User: A leucine on one helix of hydrogenase maturation protease faces my minibinder, with acidic residues nearby. What does this site want from a binder?

Target: MSMQNVLILGVGNILLTDEGFGVRAVEYLEAHYRWPDNVTLMDGGTNGLMLMSNLMDCDFLVVLDVVLGPKEPGTIYRLEGENLRQSLSFRDSMHQTDLLDTLVTCELAGHRPNAVVFGIQPYDYKSMEIELTPELQAKLPEFCEKVVAELARQDICAEKI

Starting binder: QRPMNYPNLYRVYGMSDDDIADYLERERGPNYKDAADRAARVAEIKGFIRMLLDAYEEELRRQ

A model of the two together, with the target as the first chain:
Amino acid sequence: MSMQNVLILGVGNILLTDEGFGVRAVEYLEAHYRWPDNVTLMDGGTNGLMLMSNLMDCDFLVVLDVVLGPKEPGTIYRLEGENLRQSLSFRDSMHQTDLLDTLVTCELAGHRPNAVVFGIQPYDYKSMEIELTPELQAKLPEFCEKVVAELARQDICAEKI
Amino acid sequence: QRPMNYPNLYRVYGMSDDDIADYLERERGPNYKDAADRAARVAEIKGFIRMLLDAYEEELRRQ
């Protein structure tokens, strides 16, 4: 059985309240779980060659982000395939645009990982606050449990601390 | 680690902006907002490719 390299990438702007959720989720996953050696967790603010190197090396990409979907704030979405591409390309965010273009560049360089987005509907993504809304902060454990469950379905098991 | 396809990266970097934009439309779908957006996305891709090629060229100089 070939080892599957996994990248868990948190994206978003921590200066804009709930827009920082993806980064906070990566921090939470790192603080509360022990991960096997084939899993890398990254803040999407890491750019350039490091991001490209990790994307080229990964077989499975898990993107953690805020998603502006049709449902109530706090709703957790799982997006892949055409829904994922539409979600990423439709957002009015430089970070979202950069990720999609980076993935196309990876394909030009010889590899594109399989990807899923775990997203959450924000309560406030426009105020300039470093901390999440209390409502979204409270959703972190549930959100991260869904991410861990997804990885367990891929036979990648984190150990809760 | 997966090897980089440097020959293809050089080829794409040498393509015209219009040809790159047409390629991007085929790969990621038609989602350019306007001509300025189209140009910006081409520049972003070329920037990433240039960064990869610069790192590769630097590695070759060290050998």

Expert: That leucine is the target's L108, which meets the binder's L9, V12 and Y23. The binder's third helix runs past target D98, D101 and T105. Every structure and effect on binding here is a model's prediction, with no assay behind it.

User: What does I49V do, in the binder's third helix?

Expert: It is predicted to be tolerated, and the start remains the current lead. Isoleucine only grazes target T105 and L108, so there may be little to lose, though the valine candidate's pose is uncertain.

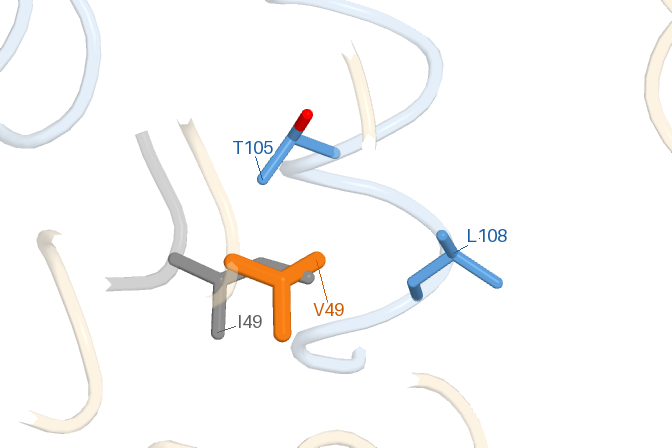
I49V beside target T105 and L108, with the old side chain gray, the new one orange and target residues blue. Dashes in these pictures mark polar contacts in a single prediction; a bond that most other predictions lack is treated as absent in the text.

User: And R28S, in the second helix?

Expert: It scores level with the current lead and is not kept. Arginine rests against target L100 and forms a salt bridge with D101. Serine instead makes a backbone hydrogen bond to target R85, while binder N5 stops packing against target A109. The lost contacts seem dispensable or offset.

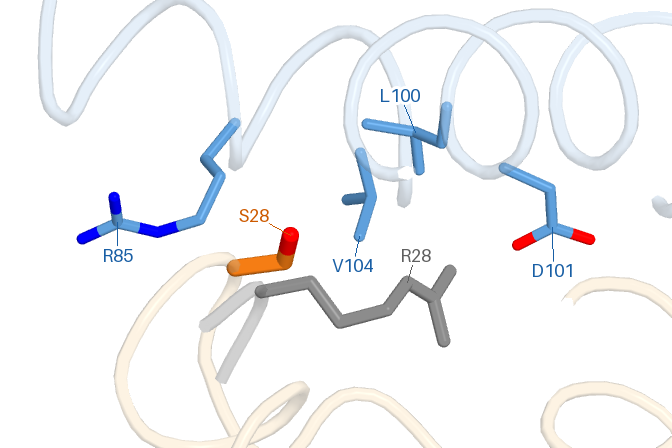
R28S with target R85, L100, D101 and V104.

User: What about V12D, in the first helix?

Expert: This candidate ranks lower. Valine lies against target L108, and the aspartate variant cannot be placed reliably. A carboxylate plausibly suits that spot poorly, since leucine offers it no polar partner.

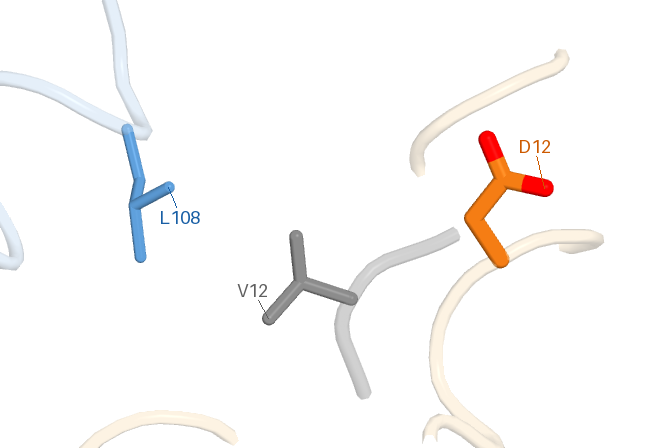
V12D near target L108, with the variant laid onto the earlier design's pose.

User: P3V, in the opening loop?

Expert: It ranks about the same, so proline stays. Proline just brushes target A109 and probably contributes little there. The valine candidate has no dependable pose for comparison.

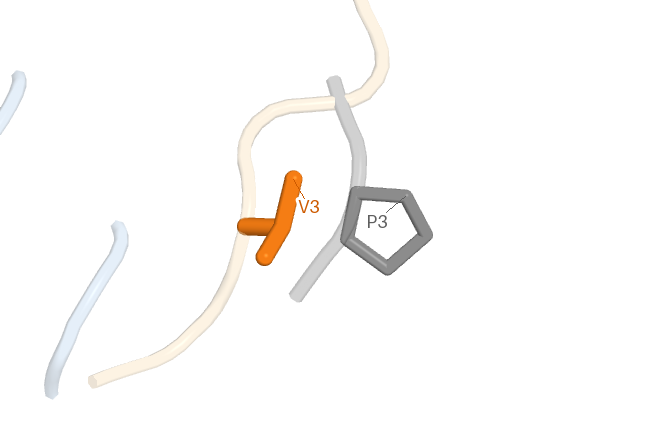
P3V, with no target residue close enough to be drawn.

User: How does E44R fare, in the third helix?

Expert: It is predicted to be advantageous and becomes the current lead. Glutamate puts a negative charge near target D98 and D101, whereas arginine packs against both and forms salt bridges with them. Turning repulsion into attraction is the likely benefit. Binder R28 also leaves target L100 and pairs with E107, though near the like charge of target R112.

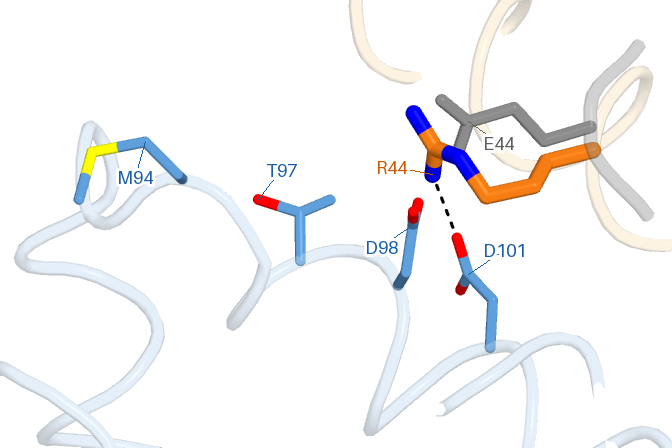
E44R with target M94, T97, D98 and D101.

User: What about R2Q, in the opening loop?

Expert: It scores below the current lead. Arginine forms a salt bridge with target D59 and hydrogen bonds with H111 and the M56 backbone. Glutamine retains only the packing against H111, which suggests that arginine's charge and reach matter.

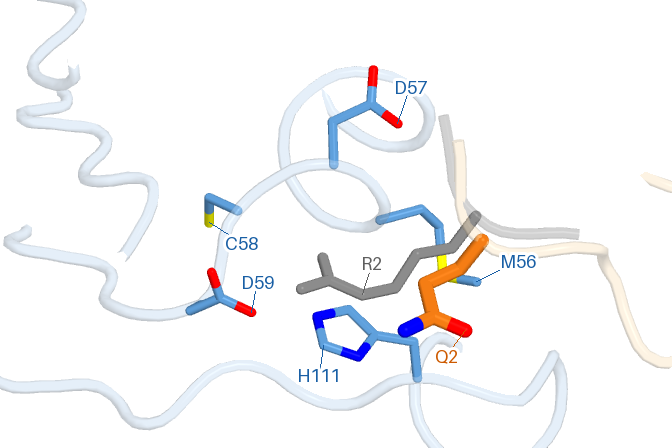
R2Q with target M56, D57, C58, D59 and H111.

User: And I45R, in the third helix?

Expert: The substitution is predicted to be damaging. Isoleucine sits against target D101 and V104. Arginine keeps D101 and hydrogen bonds to T105, but loses V104. The pose shifts, bringing binder Y23 and E27 onto V104 while binder R28 and R41 lose their salt bridges. A long, charged side chain here may disturb its neighbours' pairings.

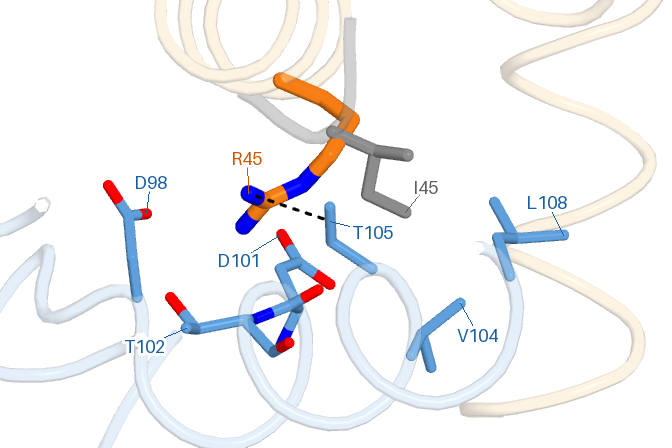
I45R with target D98, D101, T102, V104, T105 and L108.

User: What does V12Y do, in the first helix?

Expert: It ranks far lower, and no trustworthy pose shows what replaces valine's contact with target L108. Since both aspartate and tyrosine fare worse, the position appears to prefer a small nonpolar side chain.

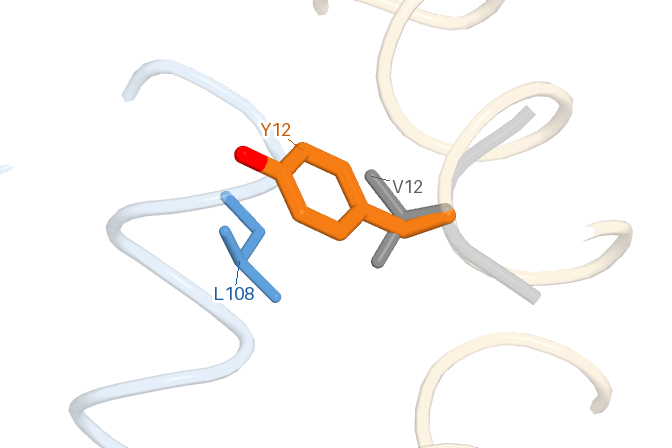
V12Y beside target L108.

User: L9E, on the same helix?

Expert: That scores far below the current lead. Leucine nestles against target L108 and A109. The glutamate candidate's pose is uncertain, but burying a charge against those nonpolar residues would probably be costly.

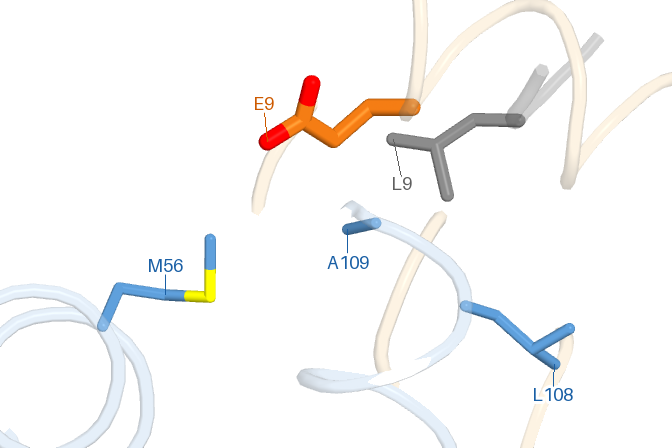
L9E with target M56, L108 and A109.

User: How about Y23W, in the second helix?

Expert: It is predicted to be tolerated, without displacing the current lead. Tyrosine touches target L108, and the larger tryptophan reaches V104 too. The added contact brings no clear benefit.

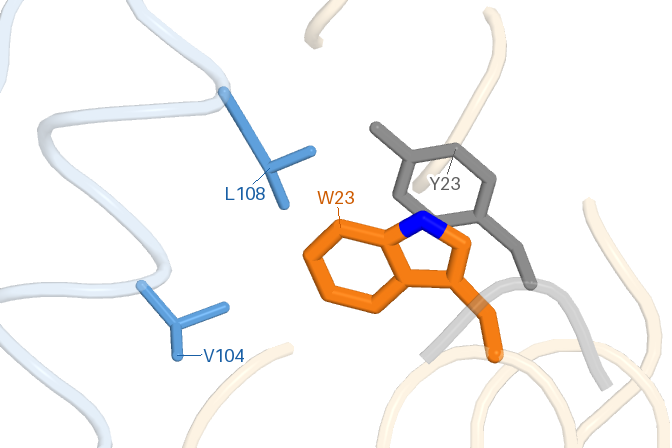
Y23W with target V104 and L108.

User: And F48N, in the third helix?

Expert: It ranks higher and joins E44R in the current lead. Phenylalanine lies against target D101, T102 and T105, a rather polar surface. Asparagine contacts target M52 and T105 and hydrogen bonds to the latter, so a small amide may be the better chemical match. Binder K33 also gains a salt bridge with target D92.

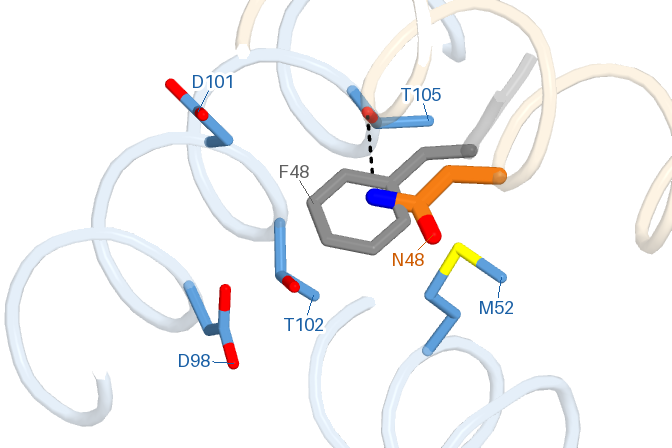
F48N with target M52, D98, D101, T102 and T105.

User: What happens with E27Y, in the second helix?

Expert: It is predicted to be strongly damaging. Glutamate sits near the like charge of target E107, while tyrosine packs against R85, L100, V104 and E107. That looks attractive locally, but the pose shifts. Binder Y6, M15 and Y23 gain contacts, and binder R2 loses its hold on target H111 and the M56 backbone. That distant loss may outweigh the new packing.

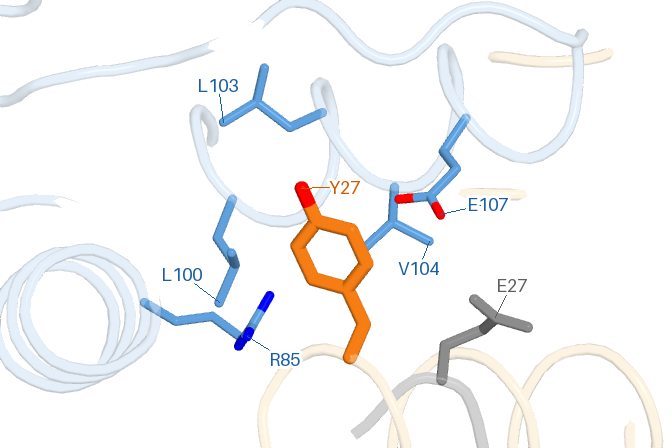
E27Y with target R85, L100, L103, V104 and E107.

User: P30V, in the loop after the second helix?

Expert: This candidate scores above the current lead and replaces it. Proline has no consistent target contact, and valine only skims target V104. The contacts do not explain the gain, though a change in loop flexibility might.

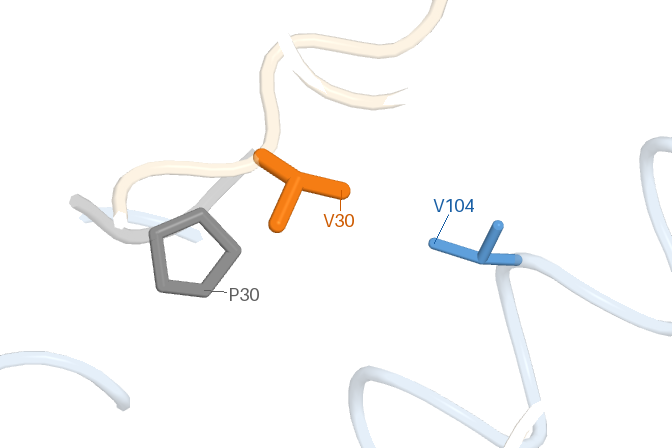
P30V near target V104, with the old binder laid onto the new pose.

User: What about I49L, in the third helix?

Expert: It ranks far lower. Isoleucine lightly touches target T105 and L108, whereas leucine settles against T105. Binder Y6 reaches target M56, and binder R2 trades its contacts with H111 and the M56 backbone for a salt bridge with target D57. Since valine is tolerated, the position may need the branching near the backbone that valine and isoleucine share.

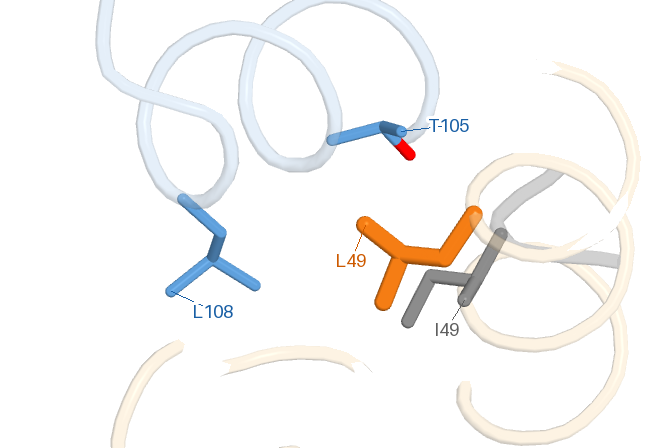
I49L with target T105 and L108.

User: And R41M, on the same helix?

Expert: It scores below the current lead. Arginine lies along target T97 and forms a salt bridge with D101, while methionine makes only glancing contact with R85, D101 and V104. Binder R44 also loses target D98, and binder N48 loses target M52. A new backbone hydrogen bond from binder Q1 to target D57 apparently cannot make up for the missing charge pairs.

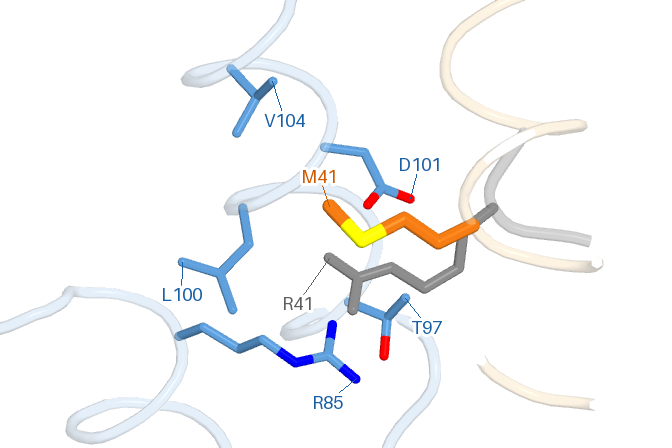
R41M with target R85, T97, L100, D101 and V104.

User: How does L9S fare, in the first helix?

Expert: It is predicted to be severely damaging. No reliable pose emerges, but serine is probably too small and polar to cover target L108 and A109 as leucine does. Taken with L9E, this points to a need for hydrophobic packing, beyond simply avoiding charge.

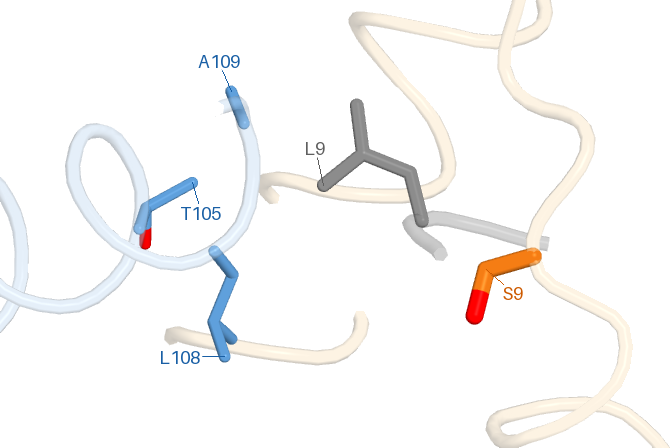
L9S with target T105, L108 and A109, the variant laid onto the earlier design's pose.

User: I20F, in the second helix?

Expert: It ranks alongside the current lead and is not kept. Isoleucine makes no lasting target contact. Phenylalanine reaches target L108, but binder V12 loses its contact there, so the effects may cancel.

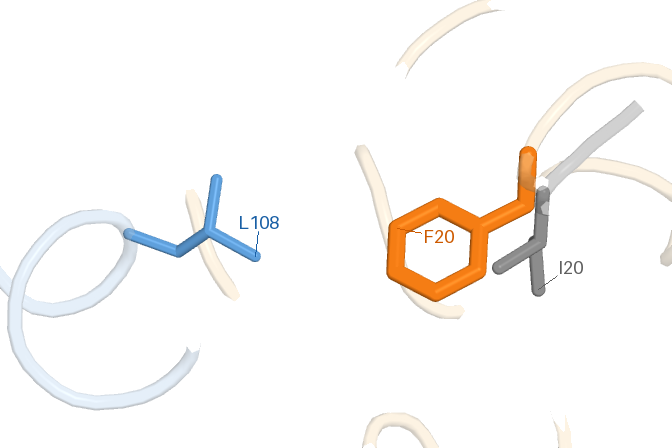
I20F beside target L108.

User: What does N8F do, in the first helix?

Expert: It is predicted to be tolerated, and asparagine stays. A hydrogen bond to the backbone of target L108 gives way to ring packing on that residue, while binder N5 and V12 lose their packing on target A109 and L108, respectively. The exchange looks roughly even.

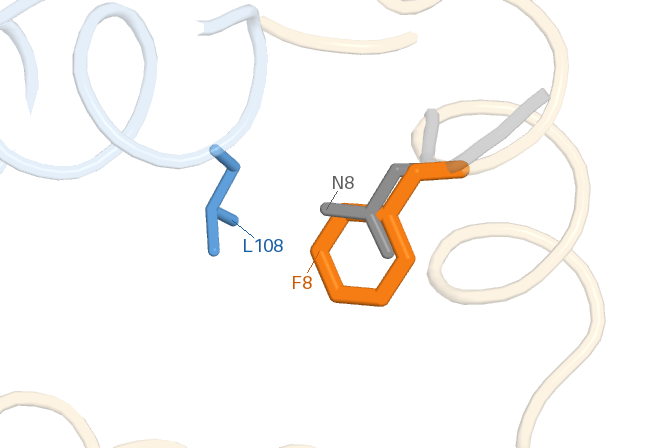
N8F beside target L108.

User: And Q1H, at the binder's N-terminus?

Expert: It scores about the same, leaving the current lead in place. Glutamine hardly reaches target D57, whereas histidine lies against it and forms a hydrogen bond. Such a bond may be worth little at a chain end, where water can compete.

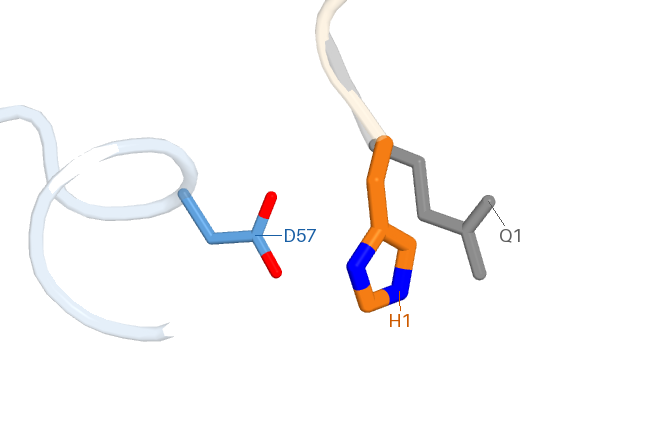
Q1H beside target D57.

User: Which design ranks highest overall?

Expert: The one carrying P30V+E44R+F48N. It scores far above the start, and its interface is predicted with confidence.

Final binder: QRPMNYPNLYRVYGMSDDDIADYLERERGVNYKDAADRAARVARIKGNIRMLLDAYEEELRRQ

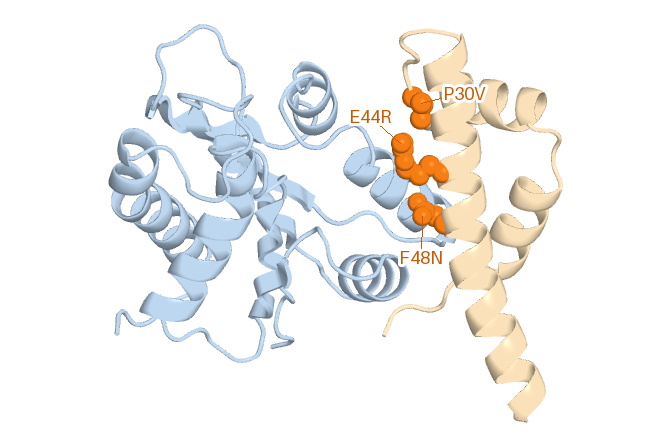
The final complex, with the target pale blue, the binder pale orange and the side chains of P30V+E44R+F48N as orange spheres.

User: So what does this target want from a binder?

Expert: The predictions favor nonpolar side chains against target L108 and A109, with leucine at binder position 9 and a compact valine at 12. They favor arginine at binder positions 41 and 44, facing the acidic patch of target D98 and D101, and at position 2, reaching target D59, H111 and the M56 backbone. Along the binder's third helix they prefer isoleucine at 45 against target V104, a small amide at 48 to hydrogen bond with target T105, and isoleucine or valine at 49. Valine outranks proline at binder position 30, for unclear reasons.

On the binder, they argue against polar residues at 9, charge or bulk at 12, an acid at 44, and giving up the arginines at 2 and 41. They also disfavor tyrosine at 27, arginine at 45 and leucine at 49, each of which gains local contact while the interface loses contacts elsewhere.